# Side-chain changes in an antibody against a Pirellulaceae protein

The target is a cytoplasmic protein from Pirellulaceae: MIVPHMQLRPSTLRAIVLEFVTRDGTDHSIVETRVGQILAQLSAELVELDFDDASQSCNIVLKSHR

The starting antibody Fv, with its heavy chain (HC) and light chain (LC) each numbered sequentially: VH: QVQLVQSGAEVKKPGSSVKVSCKASGGSFSNLGISWVRQAPGQGLEWMGGIISILGTINYAQKFQGRVTITADESTSTAYMELSSLRSEDTAVYYCARQESEWFAFDFWGQGTLVTVSS VL: DIQMTQSPSSLSASVGDRVTITCRASQSGSFFLNWYQQKPGKAPKLLIYAIEDLASGVPSRFSGSGSGTDFTLTISSLQPEDFATYYCQQFYKLKYTFGQGTKVEIK

Here is the predicted structure of the unmutated complex.
């Protein structure tokens, strides 16, 4: 399910992105850089938020180019 | 403590070009973006373009596309903005500003460079 | 490109007044909405980022709010040092747009 990231509060959006970046034990030294990259990619509409009901988690996926 | 120091004021003829420099000191230049913003006398702020360092892209406002070139030299921590085919309406103060990496707000600004275009 | 429209263009208020400035974006992308203060002859200064978060050293009388395309900067009790021009700014699709500015004059 696509989540419209522009309708989220900034703190909620950052929390979702931070959870995604750290989900696999990402090294703390690059976390802020990765969060910033994803936020910029969301602003650029290169990626979107996809909520997976089965895992109850939000993923960052490439937007389809048609 | 990050500081942005810009080159000095310039007086230019119509049709010429100007290149303004912006040197960062007291912090890291890498992975931080730089934008250029101008302000004509008595007018508002106008974004011209900038470098989004964490994505490695350079973007320009449509109004300036084709007239502005933004570059950076990481070895000297200096960004440049060159505006060509100058006209009298290009008379303005030109600011550089650092983009922070999370919400891309301009958290530090240069002192401004006055560029005057007159015959 | 996005358009940002501020209102009012200028206002006059007394010390202690509550002041509200509004900013409207032509497109939603607004969680990257920032506010700047500029005093005459000075570079702009970051005031609020991400709609509602105060920049370092900004007094608590300043607040930001809004969602969608409509945003507000509020000064709860205007002080003499708040005489300035205020700008909203949006970052969307890797480009920035400023509002036209709101000049606040102290009576």
């Amino acid at each position: 399910m696509i989540v419209p990231h522009m309708q989220l509060r900034p703190s909620t959006l950052r929390a979702i992105v931070l959870e995604f970046v750290t989900r696999d034990g990402t090294d703390h030294s690059i976390v802020e850089t990765r969060v910033g990259q994803i936020l910029a990619q969301l602003s650029a509409e290169l990626v979107e938020l996809d909520f997976d009901d089965a895992s109850q988690s939000c993923n960052i996926v490439l937007k389809s180019h048609r | 403590q990050v500081q942005l120091v810009q080159s000095g004021a310039e007086v230019k003829k119509p049709g010429s070009s100007v290149k303004v420099s912006c040197k960062a000191s007291g912090g890291s230049f890498s992975n931080l973006g730089i934008s250029w913003v101008r302000q004509a006398p008595g007018q508002g702020l106008e974004w011209m373009g900038g470098i989004i360092s964490i994505l490695g892209t350079i973007n320009y406002a449509q109004k300036f596309q084709g007239r502005v070139t933004i570059t950076a030299d990481e070895s000297t921590s200096t960004a440049y903005m060159e505006l060509s085919s100058l006209r009298s309406e290009d008379t303005a103060v030109y600011y550089c500003a650092r983009q922070e990496s999370e919400w891309f707000a301009f958290d530090f600004w240069g002192q401004g460079t006055l560029v005057t275009v007159s015959s | 490109d996005i358009q940002m429209t501020q209102s009012p263009s200028s206002l006059s208020a007394s010390v202690g007044d509550r002041v509200t400035i509004t900013c409207r974006a032509s497109q939603s992308g607004s969680f990257f909405l920032n506010w700047y203060q500029q005093k005459p002859g000075k570079a702009p200064k970051l005031l609020i980022y991400a709609i509602e978060d105060l920049a370092s050293g900004v007094p608590s009388r300043f607040s930001g709010s809004g969602s969608g395309t409509d945003f507000t900067l509020t000064i709860s009790s205007l002080q003499p040092e708040d005489f300035a021009t205020y700008y909203c700014q949006q970052f969307y699709k890797l480009k920035y747009t400023f509002g036209q500015g709101t000049k606040v004059e102290i009576k």

All structures and binding outcomes here are computed predictions, not measurements.

## Trial 1: HC L55F + HC W103Y

Introducing HC L55F + HC W103Y lowers predicted affinity, so the starting design stays. HC Leu55 originally rests against target Gln37 and Ala40, and HC Trp103 against target Pro10, Arg14 and Leu39. The variant cannot be placed reliably on the target, so its contacts offer no explanation.

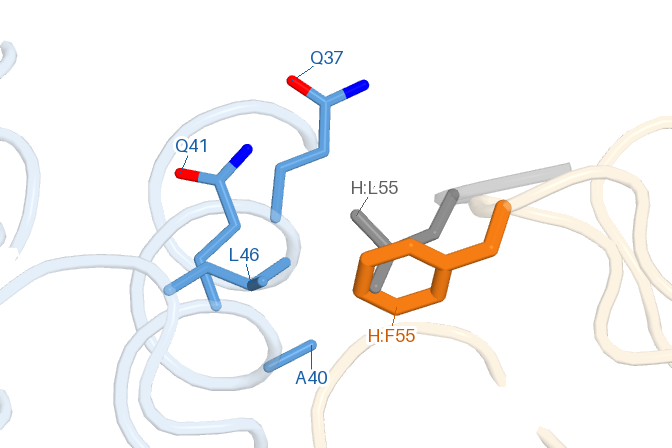
HC L55F near target Gln37, Ala40 and Gln41, with the old side chain gray, the new one orange and target residues blue. Dashes in these pictures mark polar contacts in a single prediction; the text goes by what most predictions agree on, which may be fewer bonds.

## Trial 2: HC I54Y + LC I51T

Binding is modelled for HC I54Y + LC I51T, which makes little difference, and neither change is kept. HC Tyr54 retains contact with target Gly36 and Gln37 and reaches Thr33, but loses a backbone hydrogen bond to Gln37. LC Thr51 only grazes target Pro10, where isoleucine packs, and LC Phe32 leaves target Leu39. Gains and losses may cancel.

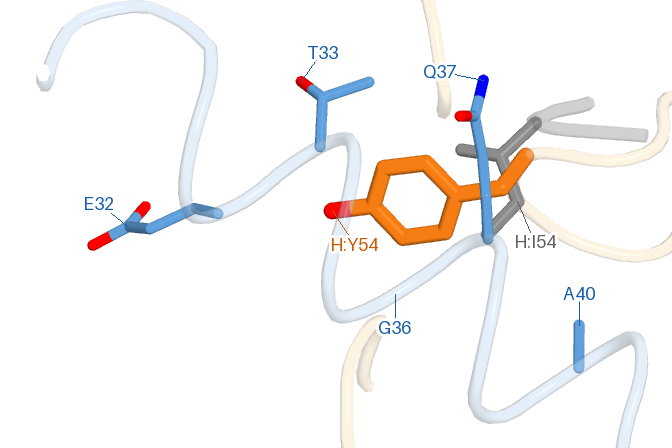
HC I54Y near target Thr33, Gly36 and Gln37.

## Trial 3: LC F31N + LC I51L

If LC F31N + LC I51L is introduced, predicted binding improves, and both changes carry forward. LC Phe31 lies against target His5, Met6 and Leu13, whereas asparagine hydrogen-bonds to the backbone of target Gln7 and Leu8 and touches Pro10. LC Leu51 only brushes target Arg9 and Pro10.

Nearby, LC Ser30 gains target Met6 and LC Phe32 gains target Leu13, while HC Ile54 loses its backbone bond to target Gln37. An amide can satisfy exposed backbone groups as a phenyl ring cannot, a plausible reason for the gain, although neither change is tested alone.

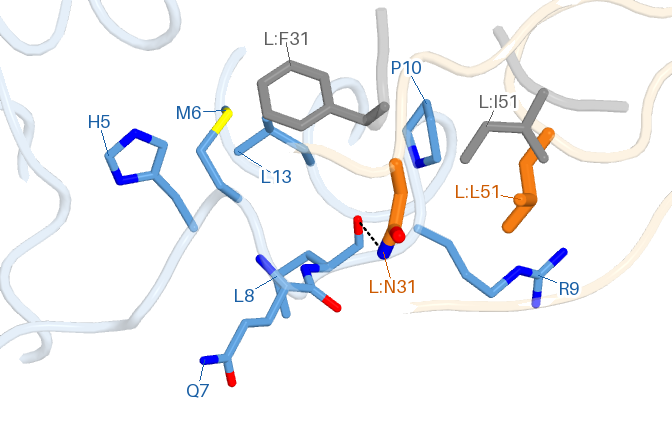
LC F31N + LC I51L near target His5 through Pro10 and Leu13.

## Trial 4: HC I52T + LC Y92E

Under HC I52T + LC Y92E, predicted affinity moves upward, making this the best design so far. HC position 52 skims target Ala40 with either side chain. LC Glu92 keeps tyrosine's contact with target Met6 but not its hydrogen bond to target Glu45. HC Leu55 gains target Gln41, and LC Ser30 slips from target Met6. These contacts do not clearly explain the improvement.

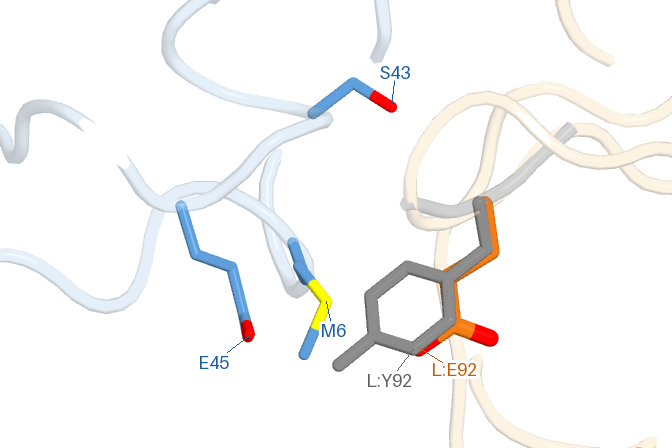
LC Y92E near target Met6, Ser43 and Glu45.

## Trial 5: LC G29F + LC E52R

The pair LC G29F + LC E52R is predicted to fall far short of the best design so far. LC Gly29 hardly meets target Met6, while LC Glu52 forms a salt bridge with target Arg9. No dependable bound arrangement emerges. Arginine facing arginine could be repulsive, and replacing glycine with a bulky ring could also strain the loop.

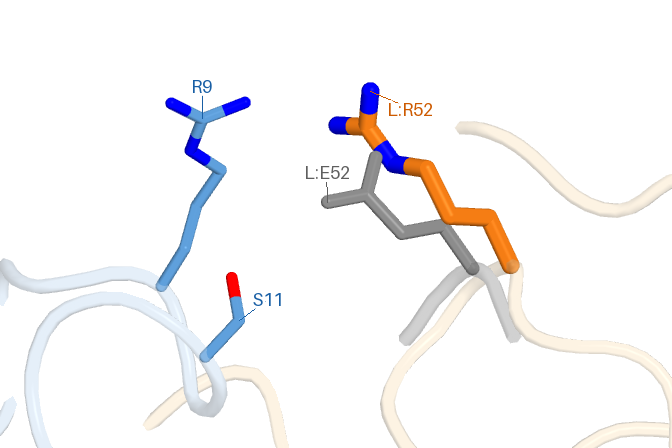
LC E52R near target Arg9 and Ser11.

## Trial 6: HC W103D + LC N31F

Introducing HC W103D + LC N31F sharply decreases predicted affinity, and the pair is dropped. HC Trp103 covers target Pro10, Ser11 and Arg14, and LC Asn31 bonds to the target backbone. The variant's placement is uncertain, but aspartate lacks tryptophan's broad surface and phenylalanine lacks asparagine's amide, so either could contribute.

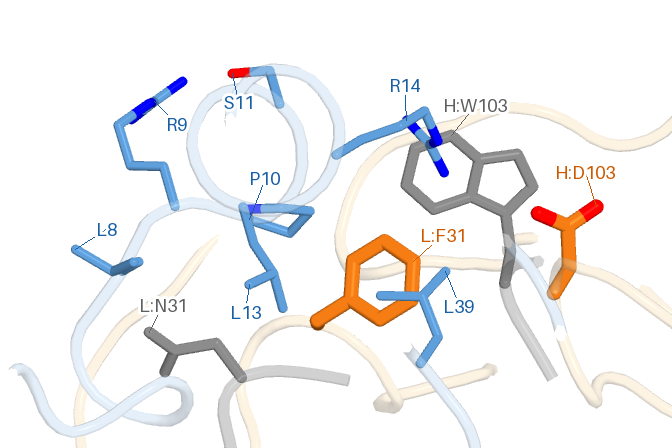
HC W103D + LC N31F near target Leu8, Pro10, Ser11 and Arg14.

## Trial 7: HC L55Y + LC L94G

Binding is modelled for HC L55Y + LC L94G, which hurts it greatly, so both leucines stay. HC Leu55 contacts target Ala40 and Gln41. LC Leu94 contacts target Ala40 and Ala44, with a backbone hydrogen bond to Ser43. The new contacts cannot be trusted, though tyrosine may crowd this helix, and glycine removes a packing side chain.

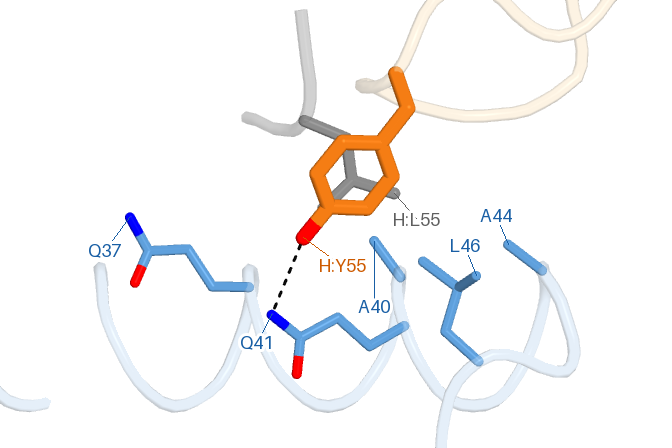
HC L55Y near target Gln37, Ala40, Gln41 and Ala44.

## Trial 8: LC N31M + LC K93Q

If LC N31M + LC K93Q is introduced, the prediction is severe impairment, and neither is kept. LC Met31 lies against target His5 and Leu13, giving up the bonds to the Gln7 and Leu8 backbone. LC Gln93 preserves lysine's contacts with target Ser43 and Glu45 and adds a hydrogen bond to Glu45.

LC Phe32 also shifts from target Pro10 and Leu13 to Leu39, and HC Trp103 loses target Ser11. The disruption around LC position 31 seems the likelier cause.

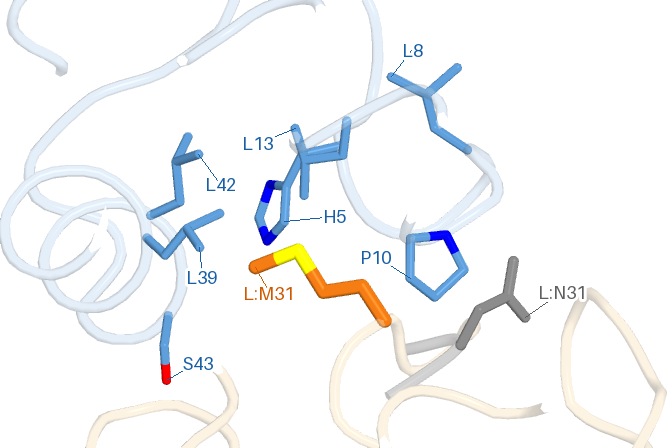
LC N31M near target His5, Leu8, Pro10 and Leu13.

## Trial 9: HC L55Y + LC E52Q

In the prediction, HC L55Y + LC E52Q greatly underperforms the best design so far. No convincing complex is found. Neutral glutamine cannot preserve the salt bridge from LC Glu52 to target Arg9, and tyrosine may again fit poorly where HC Leu55 meets target Ala40 and Gln41.

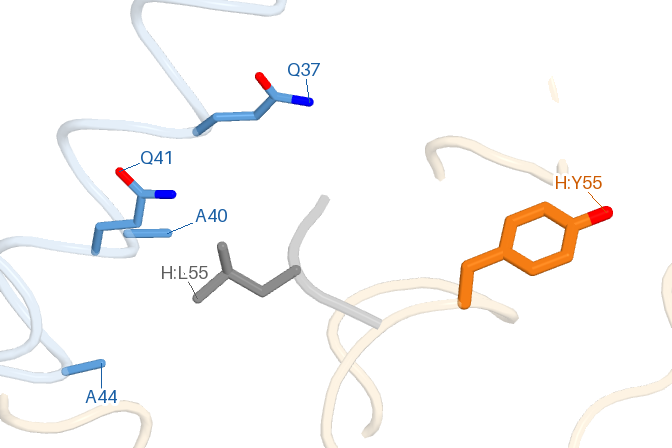
HC L55Y, overlaid on the earlier design's pose, near target Gln37, Ala40 and Gln41.

## Trial 10: HC E102I + LC F32Y

Introducing HC E102I + LC F32Y increases predicted affinity, and both changes carry forward. HC Glu102 makes a salt bridge with target Arg14. Isoleucine instead nestles among target Arg14, Glu32, Val35 and Leu39. LC Tyr32 keeps phenylalanine's contact with target Pro10 but loses Leu13.

An exposed salt bridge competes with water, so covering a partly hydrophobic patch can be worth more. Removing a negative charge near target Glu32 may also help, though the tyrosine's contribution cannot be separated out.

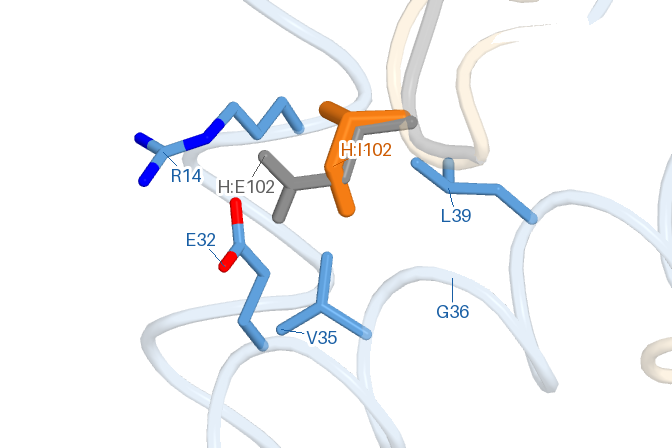
HC E102I near target Arg14, Glu32, Val35 and Leu39.

## Trial 11: HC I54V + LC G29T

Binding is modelled for HC I54V + LC G29T, which weakens it markedly, and the pair is discarded. The shorter HC Val54 holds target Gln37 but loses Gly36, while LC position 29 still only skims target Met6.

Elsewhere, HC Asn31 loses its hydrogen bond to target Thr33, HC Leu55 leaves target Gln41, and HC Ile102 leaves target Arg14. New contacts with target Met6, Leu13 and Leu39 apparently do not compensate. Even small changes may shift the whole interface.

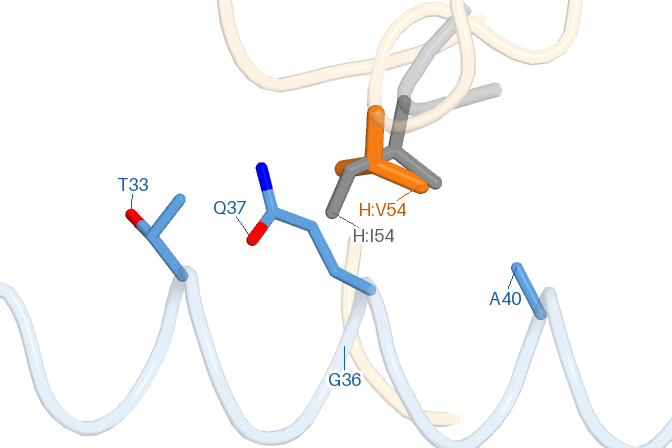
HC I54V near target Thr33, Gly36 and Gln37.

## Trial 12: HC S101L + LC A50Q

If HC S101L + LC A50Q is introduced, binding is expected to be far weaker, so neither is adopted. HC Ser101 grazes target Gly36, and LC Ala50 sits against target Pro10. Larger side chains may lack room, but the variant has no reliable placement to confirm this.

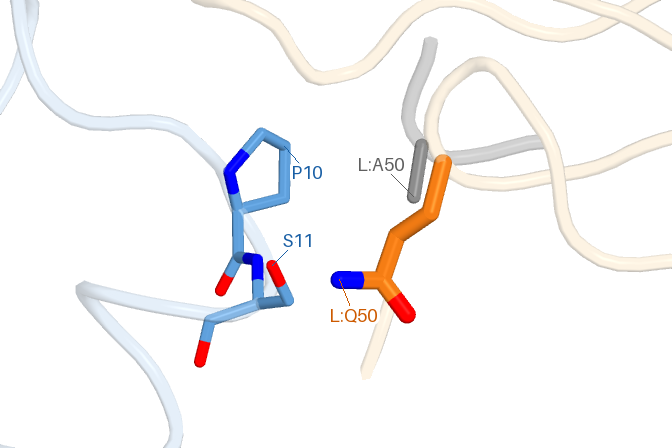
LC A50Q near target Pro10 and Ser11.

## Trial 13: LC S30I + LC A50N

Under LC S30I + LC A50N, predicted affinity drops steeply, and the best design so far stands. LC Ser30 makes only glancing contact with target Met6, and the alanine against target Pro10 is again enlarged. Crowding there would fit both trials at LC position 50, but the new contacts remain unresolved.

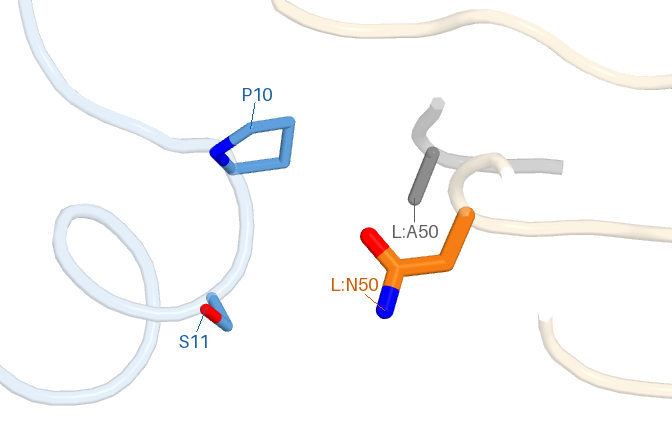
LC A50N near target Pro10 and Ser11.

## Trial 14: LC N31F + LC Y32F

The pair LC N31F + LC Y32F is predicted to trail the best design so far by a wide margin. Both rings resume their starting contacts: LC Phe31 with target His5, Met6 and Leu13, and LC Phe32 with target Leu39 and Ser43.

The bonds to the target Gln7 and Leu8 backbone vanish, as do the same HC contacts lost in trial 11. Added packing against target Pro10 and Leu39 seems a poor substitute.

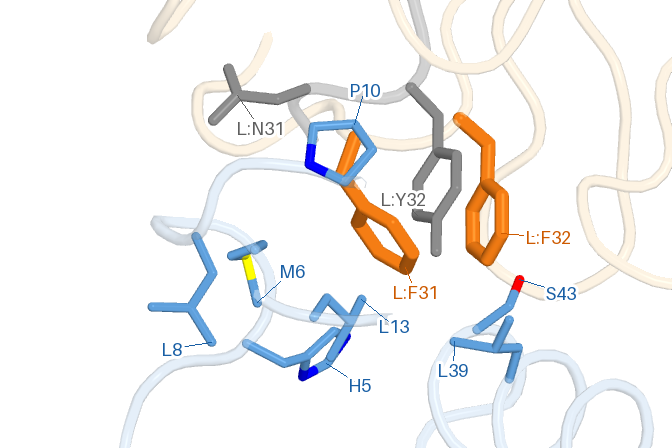
LC N31F + LC Y32F near target His5, Met6, Leu13, Leu39 and Ser43.

## Trial 15: LC S30T + LC N31S

Introducing LC S30T + LC N31S decreases predicted affinity, and neither is kept. LC Thr30 gains a backbone-to-backbone hydrogen bond with target Met6. LC Ser31 bonds to the target backbone at His5 and Leu8 instead of Gln7 and Leu8, and no longer rests on Pro10.

HC Trp103 and LC Tyr32 gain packing, but HC Ile102 loses target Arg14 and Leu39, and HC Asn31 loses target Thr33. Local hydrogen bonding may thus survive at a cost to the fit elsewhere.

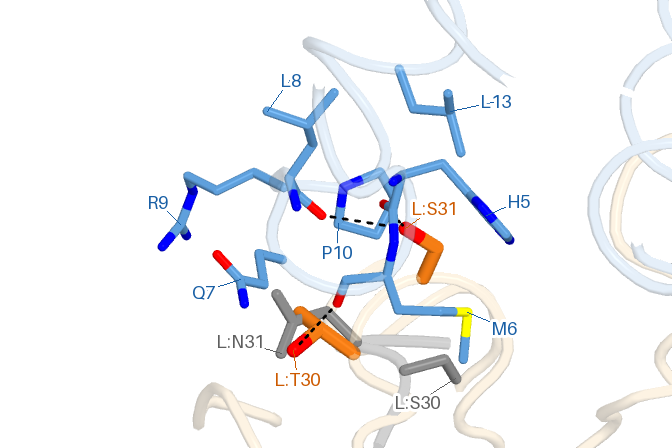
LC S30T + LC N31S near target His5, Met6, Gln7, Leu8 and Pro10.

## The resulting design

The overall best is the design from trial 10: VH: QVQLVQSGAEVKKPGSSVKVSCKASGGSFSNLGISWVRQAPGQGLEWMGGITSILGTINYAQKFQGRVTITADESTSTAYMELSSLRSEDTAVYYCARQESIWFAFDFWGQGTLVTVSS VL: DIQMTQSPSSLSASVGDRVTITCRASQSGSNYLNWYQQKPGKAPKLLIYALEDLASGVPSRFSGSGSGTDFTLTISSLQPEDFATYYCQQFEKLKYTFGQGTKVEIK

It carries HC I52T + HC E102I + LC F31N + LC F32Y + LC I51L + LC Y92E. Its predicted binding is far better than the starting design's, with moderate confidence in the modelled interface.

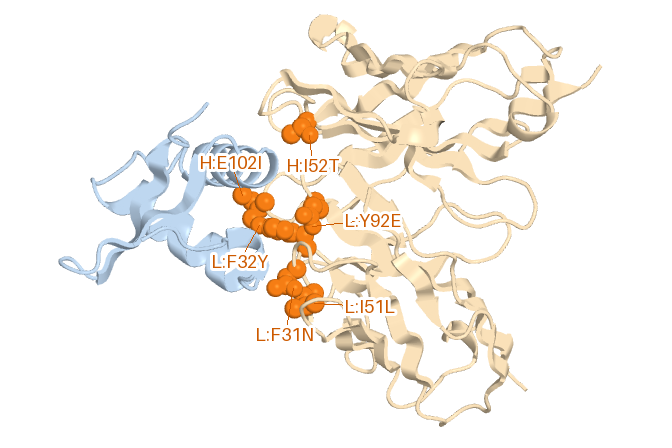
The final complex, with the target pale blue, the binder pale orange and side chains that differ from the start as orange spheres.

## What this target wants from a binder

Because all changes come in pairs, preferences at single positions are inferences.

Along target Gln7 to Arg14, the predictions favor asparagine at LC 31 for backbone hydrogen bonds and glutamate at LC 52 opposite target Arg9. They surround target Pro10 with small LC Ala50 and aromatic LC Tyr32 and HC Trp103.

Along target Glu32 to Glu45, they favor aliphatic packing: HC Ile102 on target Val35 and Leu39, HC Ile54 on Gly36 and Gln37 (where tyrosine seems tolerated), HC Leu55 on Ala40 and Gln41, and LC Leu94 on Ala44. HC Phe104 and LC Phe91 add ring contacts, HC Asn31 bonds to target Thr33, and LC Lys93 pairs with target Glu45.

The predictions disfavor designs that replace LC Asn31, remove the negative charge at LC 52, enlarge LC Ala50 or LC Gly29, put a ring at HC 55, or shrink HC Ile54, HC Trp103 or LC Leu94.